The target is ubiquinone oxidoreductase.

Target sequence: MKLKVFNIELDGIDKCGKDSVRPYVFYLEPGKYLCRARGLISQIAYAKLYKRNIEWDGADYAKNTLFVLLEVNKHDWEIRCKLTNEPNTGFTYEEMTQAFKLALYELKERFDVPENHILVFNTSEYTPYAIADEIKTHLEYLNNQN

Starting minibinder: NNFSGNVTMSDIMQVLPFLDNLKEYGDPQIEKKLREYMKERMGFTDDQIDKAIKLSMDDKYEEMLKYIAKEAGMKFTEDQLYNQLDILQ

In silico complex, binder last:
Amino acid sequence: MKLKVFNIELDGIDKCGKDSVRPYVFYLEPGKYLCRARGLISQIAYAKLYKRNIEWDGADYAKNTLFVLLEVNKHDWEIRCKLTNEPNTGFTYEEMTQAFKLALYELKERFDVPENHILVFNTSEYTPYAIADEIKTHLEYLNNQN
Amino acid sequence: NNFSGNVTMSDIMQVLPFLDNLKEYGDPQIEKKLREYMKERMGFTDDQIDKAIKLSMDDKYEEMLKYIAKEAGMKFTEDQLYNQLDILQ
């Protein structure tokens, strides 16, 4: 039986926890799903942040993808930024958060992504393992739905 | 080659998670599925796929994107390329 959804896109602002969640998602069922950090949501969000004019043709990719937007509280984001010395995008927390919220809305409207192909988790509230476990449960639901 | 389909940006967007997961985890099943995808959807040969994989493994993402697009008969606009590089880098 061919999987209906086989991509997992973990997306969100800088320091939202993508790299902490990703290994748990892969190792729950190794080789079954392609899990990436950043994809179509980031493409749309970065086009907004950098004011780029891009025509998207991602419908086939989107149709096979579970989109997972990771959020983070501003206080925790500030702490995470202090703990790392990595360069950032040069945008504020508010600018990035707004761009990704608008990107999620545009994803739904332009690519007809159904609500059950989109998950949102706040990494200030959930551990990486708990998030990955919910992702696995949701994928099992989606791929067993005929 | 005798491939007669049209390659889309969705195809390129799908190849990237294959390459990233192959690089990160080295799973032979992922490599097999990547090769099947690129041959069937994009008309790539094993030699073209080998080069795309090597560029990914060497972190040569701009060269990788340009190569895949060129061999697929596509070209990124500057905005598309910069946007994709910001995501990969």

All structures and outcomes here are computed predictions, and none has been measured.

## Mutant 1: Ser10 and Leu16

The binder mutations are serine 10 to lysine and leucine 16 to serine. Ser10 hydrogen-bonds to the target backbone at Asp57 and from Ala59 to Tyr61, while Leu16 grazes target Arg36. The mutant is predicted to be a worse binder than the starting design, which is kept.

Lys10 forms a salt bridge with target Asp60, and Ser16 hydrogen-bonds to target Arg36. These gains probably cannot repay the backbone bonds lost with the small serine.

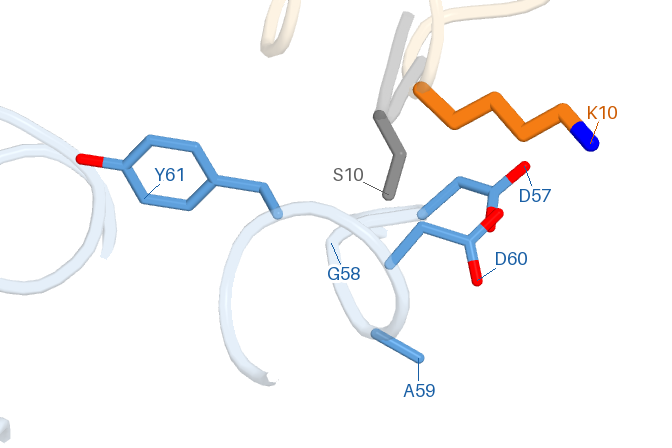
Serine 10 to lysine, with the old side chain gray, the new one orange and target residues Asp57 to Tyr61 blue. Each close-up shows one of several predicted models, with close polar atoms joined by dashes; only those that persist from model to model count as bonds in the text.

## Mutant 2: Gln80 and Asn83

This mutant takes glutamine 80 to glutamate and asparagine 83 to histidine. Gln80 rests on target Ile54, and Asn83 hydrogen-bonds to target Gln43, Ala47 and Arg52. The computed verdict is strongly detrimental, so the starting design stays.

His83 keeps only some of those bonds, Glu80 hardly reaches Ile54, and binder Asp79 loses its hold on target Arg52 and Asn53. The histidine ring may fit poorly where a compact amide sat.

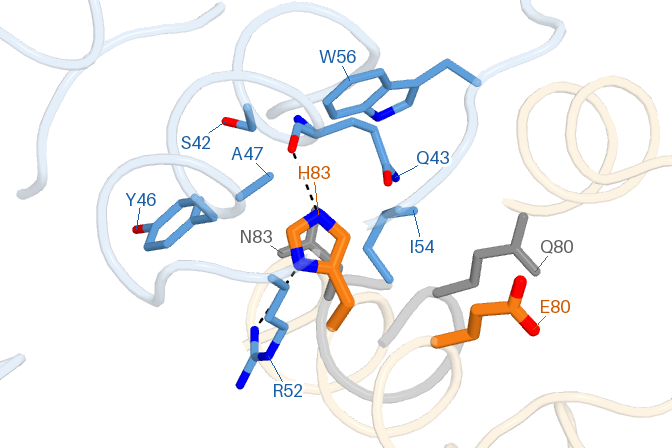
Asparagine 83 to histidine and glutamine 80 to glutamate, with target Gln43, Tyr46, Ala47, Arg52 and Ile54.

## Mutant 3: Asp27 and Gln84

The mutations are aspartate 27 to valine and glutamine 84 to glutamate. Asp27 brushes target Gly31, and Gln84 hydrogen-bonds to target Gln43. As far as predicted binding goes, the pair is neutral and is set aside.

Glu84 preserves the hydrogen bond, and Val27 meets target Phe26, apparently without net benefit.

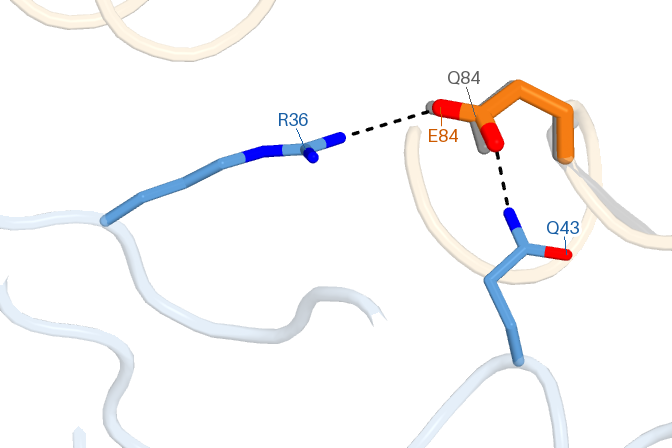
Glutamine 84 to glutamate, with target Arg36 and Gln43.

## Mutant 4: Ser10 and Tyr25

Serine 10 to tyrosine is paired with tyrosine 25 to valine. Ser10 bonds to the target's Asp57 loop, and Tyr25 lies against target Phe26. This mutant is expected to bind less tightly than the starting design and is dropped.

Val25 still touches Phe26. Tyr10 reaches target Phe111 but bonds to the loop only at Asp57, suggesting that extra packing is a poor substitute for serine's hydrogen bonds.

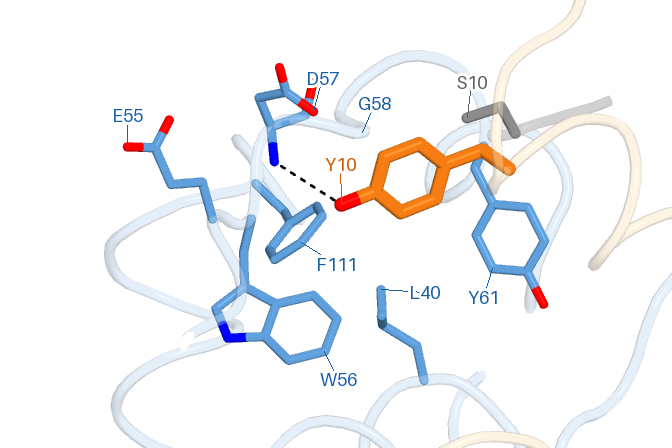
Serine 10 to tyrosine, with target Asp57, Gly58, Tyr61 and Phe111.

## Mutant 5: Phe18 and Lys33

Here the mutations are phenylalanine 18 to aspartate and lysine 33 to arginine. Phe18 sits against target Leu34, and Lys33 skims target Gly31. The mutant is modelled as a far worse binder, and the starting design remains.

Arg33 bonds to the backbone of Gly31. Asp18 still touches Leu34, but a carboxylate beside a hydrophobic side chain probably sheds water without compensation. Binder Ser10 also loses some backbone bonds.

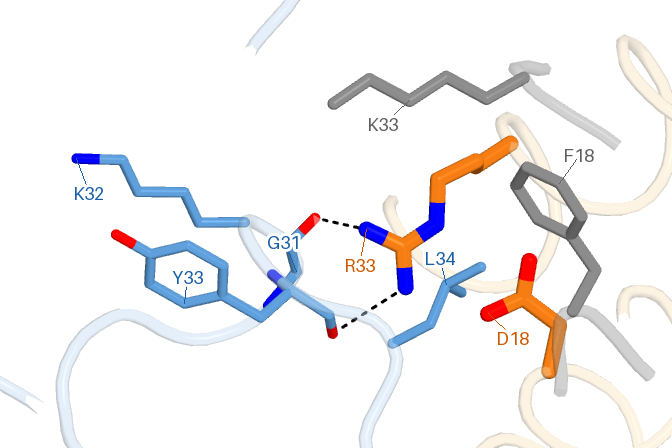
Lysine 33 to arginine and phenylalanine 18 to aspartate, with target Gly31 to Leu34.

## Mutant 6: Asp27 and Lys33

This mutant takes aspartate 27 to leucine and lysine 33 to aspartate. Both old residues only graze target Gly31. The computed verdict is beneficial, making this the best design so far.

Leu27 settles against target Phe26 and Pro30, while Asp33 makes glancing contact with target Lys4 and Val5. Leucine's cover of a nonpolar patch is a plausible reason, although the two mutations are not separated.

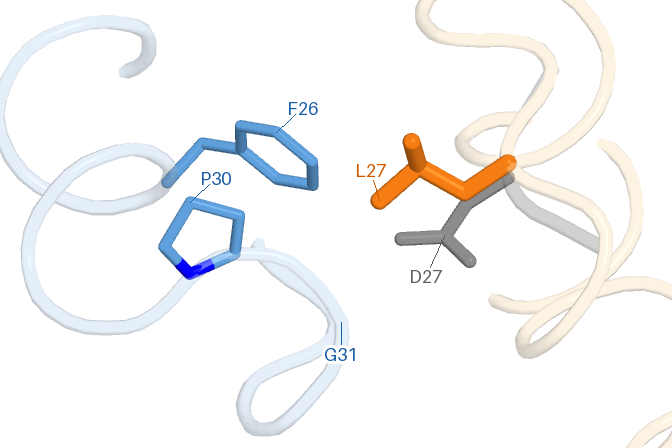
Aspartate 27 to leucine, with target Phe26, Pro30 and Gly31.

## Mutant 7: Asp33 and Gln80

Aspartate 33 to asparagine comes with glutamine 80 to glutamate. Asp33 brushes target Lys4 and Val5, and Gln80 leans on target Ile54. For predicted binding, the pair is neutral and is not kept.

Asn33 has no lasting target contact, and Glu80 still meets Ile54. This tolerance of glutamate points to His83 as the likelier problem in mutant 2.

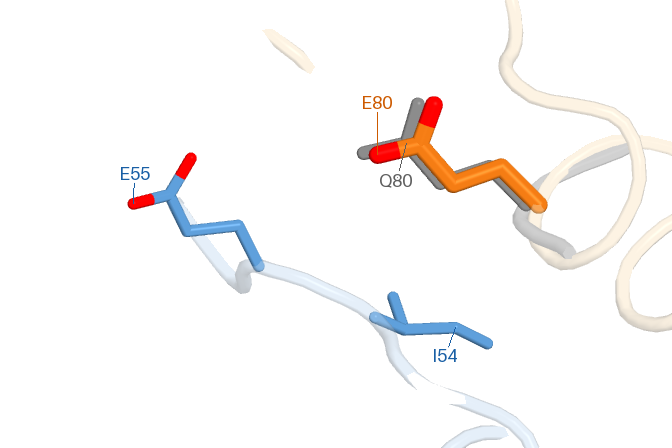
Glutamine 80 to glutamate, with target Ile54 and Glu55.

## Mutant 8: Leu16 and Phe18

The mutations are leucine 16 to alanine and phenylalanine 18 to leucine. Leu16 scarcely reaches target Arg36, whereas Phe18 contacts target Val5 and Leu34. The mutant is expected to bind far less tightly than the best design so far and is discarded.

Ala16 makes no stable contact, and Leu18 keeps only Leu34. The binder shifts, and its Ser10 loses bonds to target Asp60 and Tyr61. The aromatic ring may help seat the whole first helix.

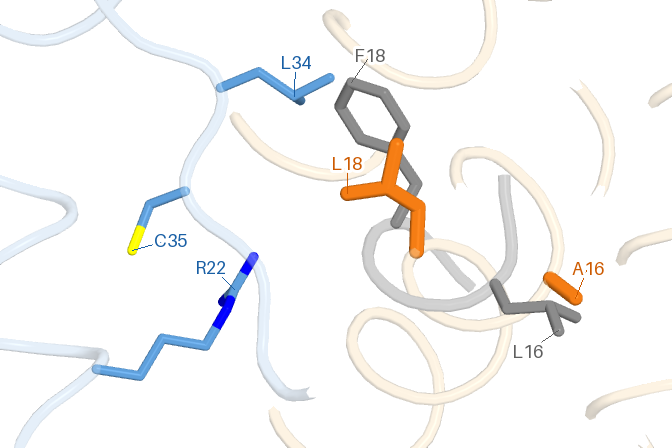
Phenylalanine 18 to leucine and leucine 16 to alanine, with target Arg22, Leu34 and Cys35 and the old binder overlaid on the new pose.

## Mutant 9: Met9 and Asp79

This mutant takes methionine 9 to arginine and aspartate 79 to serine. Met9 contacts target Asp57, and Asp79 engages target Arg52, Asn53 and Ile54. It is predicted to be about as good a binder as the best design so far, which stays.

Arg9 forms a salt bridge with Asp57, and Ser79 touches target Glu55. Gains and losses may simply cancel.

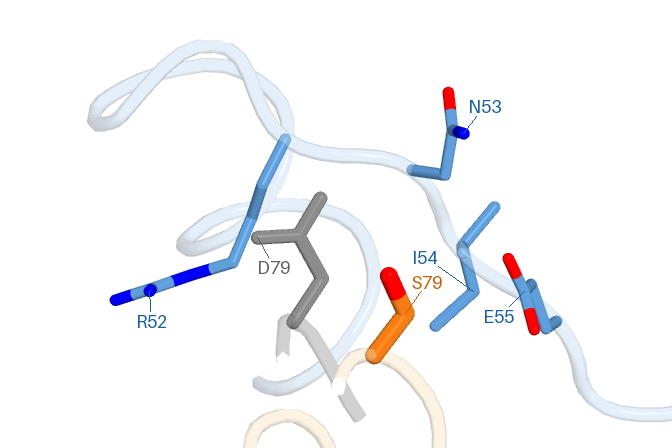
Aspartate 79 to serine, with target Arg52 to Glu55.

## Mutant 10: Ser10 and Phe18

Serine 10 to arginine is combined with phenylalanine 18 to leucine. Ser10 bonds along the target backbone from Asp57 to Tyr61, and Phe18 covers target Val5 and Leu34. The pair is computed to be strongly detrimental and is dropped.

Arg10 trades the backbone bonds for a salt bridge with target Asp60, as lysine does, and Leu18 again misses Val5. Either loss could contribute.

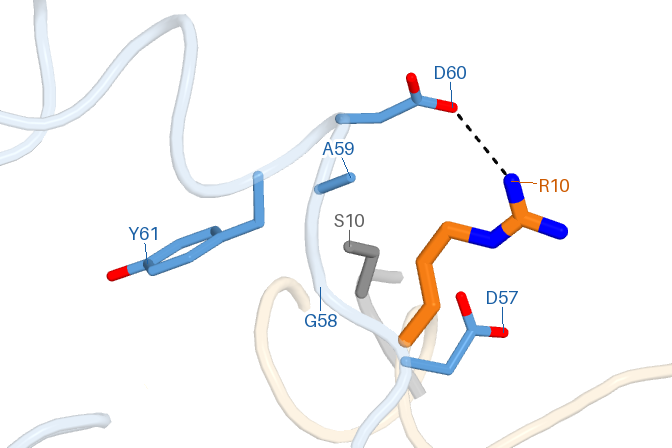
Serine 10 to arginine, with target Asp57 to Tyr61.

## Mutant 11: Tyr25 and Leu27

The mutations are tyrosine 25 to leucine and leucine 27 to glutamine. Both old residues touch target Phe26, and Leu27 also meets target Pro30. As far as modelled binding goes, the pair is neutral and is not adopted.

Leu25 holds on to Phe26, while Gln27 only skims target Pro30 and Gly31. Binder Asn21 now touches Phe26 and may compensate, or Leu27 may matter less than mutant 6 suggests.

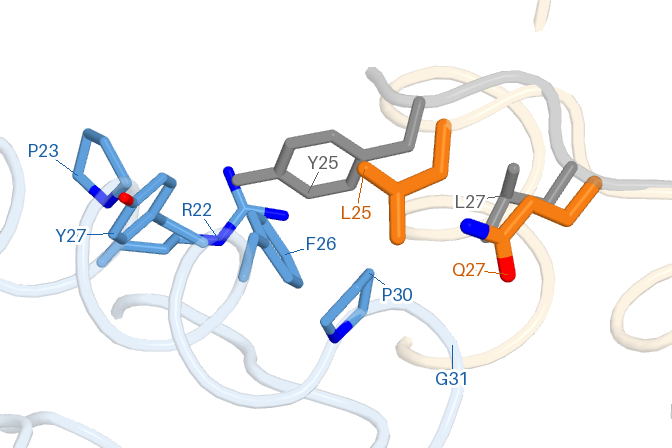
Tyrosine 25 to leucine and leucine 27 to glutamine, with target Phe26, Pro30 and Gly31.

## Mutant 12: Pro17 and Phe18

This mutant takes proline 17 to serine and phenylalanine 18 to aspartate. Pro17 lies on target Leu34 and Arg36, and Phe18 on target Val5 and Leu34. It is expected to bind less tightly than the best design so far, which is retained.

The binder moves, with Ser17 hydrogen-bonding to target Arg22 and Ala37 and Asp18 pairing with Arg22. These polar contacts seem not to replace the lost packing on Leu34 and the bonds from binder Ser10 to target Asp60 and Tyr61.

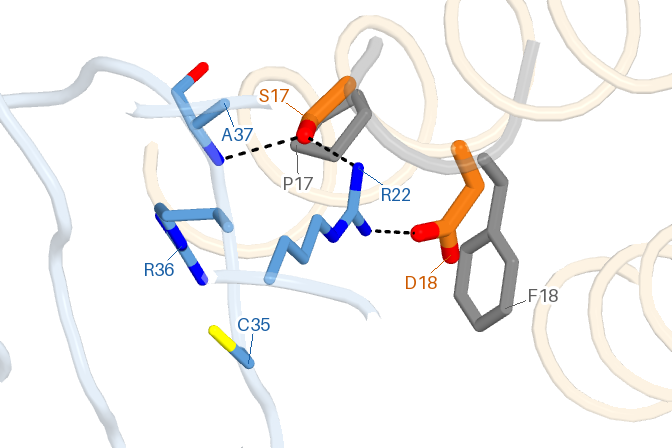
Proline 17 to serine and phenylalanine 18 to aspartate, with target Arg22, Arg36 and Ala37 and the old binder overlaid on the new pose.

## Mutant 13: Pro17 and Phe18

This mutant takes proline 17 to glutamine and phenylalanine 18 to tyrosine. Between them, the old residues touch target Val5, Leu34 and Arg36. It is predicted to be a better binder than the best design so far, and both mutations are carried forward.

Gln17 lies against target Asn7, Leu34 and Arg36 and hydrogen-bonds to target Tyr61 and the backbone of target Ile8. Tyr18 keeps a ring on Leu34. The likely advantage is a longer polar reach with aromatic packing preserved, and removing proline may also steady the helix.

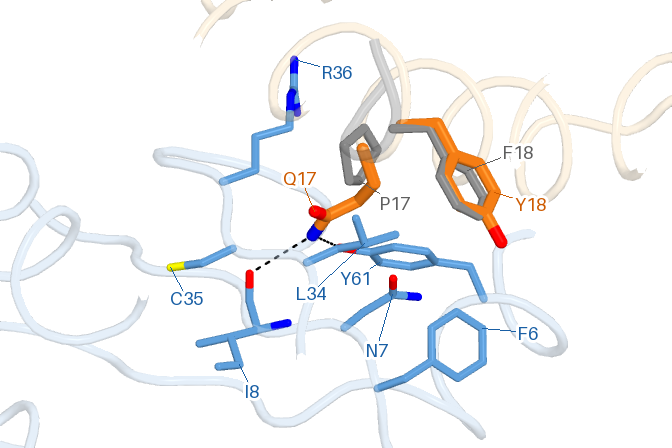
Proline 17 to glutamine and phenylalanine 18 to tyrosine, with target Asn7, Ile8, Leu34, Arg36 and Tyr61.

## Mutant 14: Tyr18 and Tyr25

The mutations are tyrosine 18 to glutamate and tyrosine 25 to leucine. The two rings rest on target Leu34 and Phe26, respectively. The computed verdict is strongly detrimental, and neither mutation is kept.

Neither new residue holds a target contact, and binder Ser10 loses backbone bonds. Since Leu25 is tolerated in mutant 11, the swap of a ring for a charge at position 18 is the likelier cause.

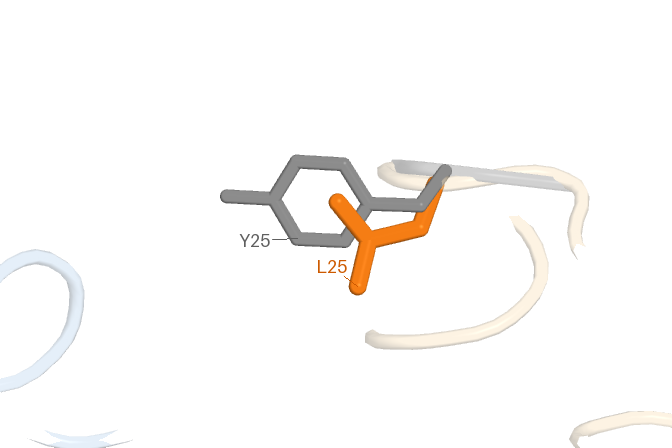
Tyrosine 25 to leucine, with the old binder overlaid on the new pose and no target residue near enough to draw.

## Mutant 15: Ser10 and Asn83

Serine 10 to arginine is paired with asparagine 83 to histidine. Ser10 bonds to the target backbone from Asp57 to Tyr61, and Asn83 to target Gln43, Ala47 and Arg52. For predicted binding, the pair is detrimental and is dropped.

Arg10 gains a salt bridge with target Asp60 but gives up most backbone bonds. His83 loses the Ala47 bond, and binder Asp79 again lets go of target Arg52 and Asn53. Both sites appear to prefer compact polar residues.

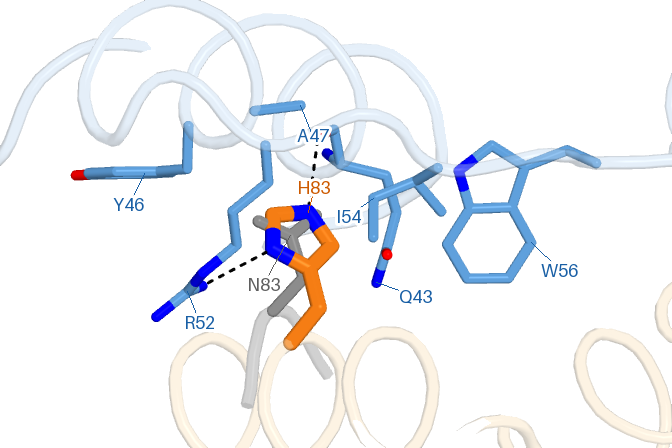
Asparagine 83 to histidine, with target Gln43, Tyr46, Ala47, Arg52 and Ile54.

## Mutant 16: Arg41 and Gln84

The mutations are arginine 41 to glutamine and glutamine 84 to leucine. Arg41 has no persistent target contact at this stage, and Gln84 hydrogen-bonds to target Gln43. The mutant is expected to bind more tightly than the best design so far and replaces it.

Gln41 also lacks a stable contact, and Leu84 merely brushes Gln43. Binder Thr8 and Met9 gain contacts along target Trp56 to Gly58, but others are lost, so the contacts do not clearly explain the improvement.

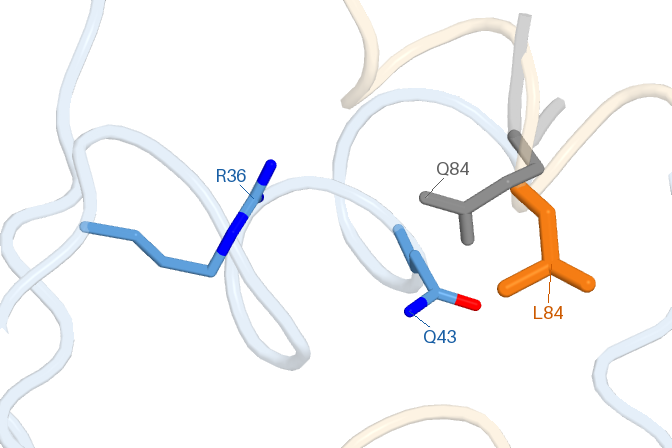
Glutamine 84 to leucine, with target Arg36 and Gln43.

## Mutant 17: Met13 and Tyr25

This mutant takes methionine 13 to glutamine and tyrosine 25 to tryptophan. Met13 sits against target Trp56 and Tyr61, and Tyr25 against target Phe26. It is modelled as about as good a binder as the best design so far, which stays.

Both new residues keep that packing. Gln13 adds hydrogen bonds to target Glu9 and Gln43, and Trp25 reaches target Tyr27. The cost of burying a polar amide may offset these gains.

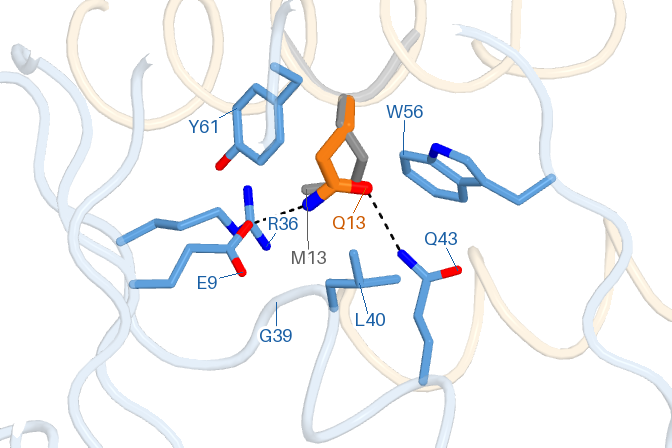
Methionine 13 to glutamine, with target Glu9, Gln43, Trp56 and Tyr61.

## Mutant 18: Gln14 and Gln17

The mutations are glutamine 14 to methionine and glutamine 17 to aspartate. Gln14 touches target Phe6 and Tyr61 and hydrogen-bonds to target Asn7, while Gln17 spans target Asn7, Ile8, Leu34, Arg36 and Tyr61. The computed verdict is detrimental, and the pair is dropped.

Met14 keeps the packing but not the hydrogen bond. Asp17 bonds to Asn7 and Tyr61 and forms a salt bridge with Arg36, yet misses Ile8 and Leu34. Reach may matter more here than charge pairing.

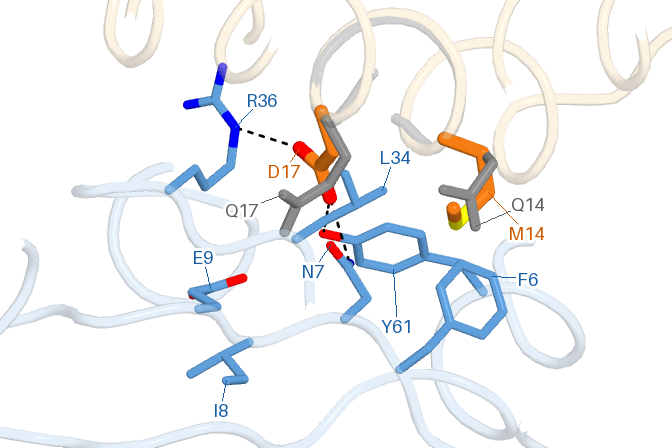
Glutamine 17 to aspartate and glutamine 14 to methionine, with target Phe6, Asn7, Ile8, Leu34, Arg36 and Tyr61.

## The resulting design

The overall best is mutant 16, which is predicted to bind far better than the starting design. It carries proline 17 to glutamine, phenylalanine 18 to tyrosine, aspartate 27 to leucine, lysine 33 to aspartate, arginine 41 to glutamine and glutamine 84 to leucine.

Final sequence: NNFSGNVTMSDIMQVLQYLDNLKEYGLPQIEKDLREYMKEQMGFTDDQIDKAIKLSMDDKYEEMLKYIAKEAGMKFTEDQLYNLLDILQ

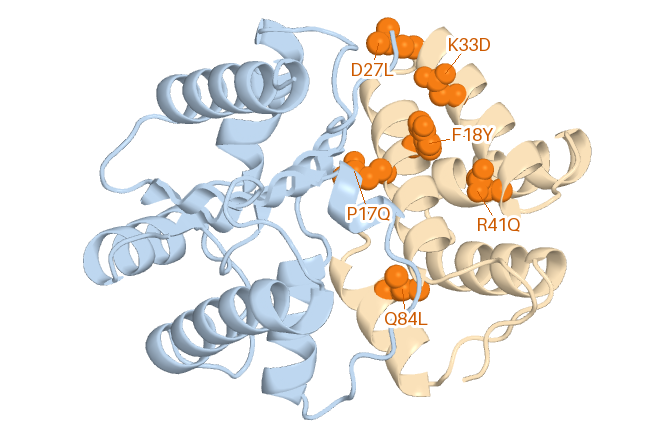
The final complex, with the target pale blue, the binder pale orange and the side chains that differ from the start as orange spheres.

## What the target wants

Every mutant pairs two mutations, so preferences at single positions are inferences. On the binder's first helix, the predictions favor a small serine at 10 to bond with the target backbone around Asp57 to Tyr61. They also favor a long, neutral glutamine at 17 to reach target Ile8 and Tyr61, and an aromatic ring at 18 against target Leu34.

On the binder's fifth helix, they favor a compact asparagine at 83 beside target Gln43 and Arg52. Binder Asp20 and Asp86 pair with target arginines, and binder Asn21 and Ile87 add further contacts, but none of these is varied.

Binder positions 9, 13, 25, 27, 33, 79 and 80 each accept alternatives in at least one pairing. Leu27 with Asp33, and Gln41 with Leu84, are favored as pairs.

The predictions argue against large side chains at binder position 10, acidic residues or leucine at 18, and histidine at 83. They also caution against trading backbone hydrogen bonds or aromatic packing for a salt bridge, an exchange that never improves predicted binding here.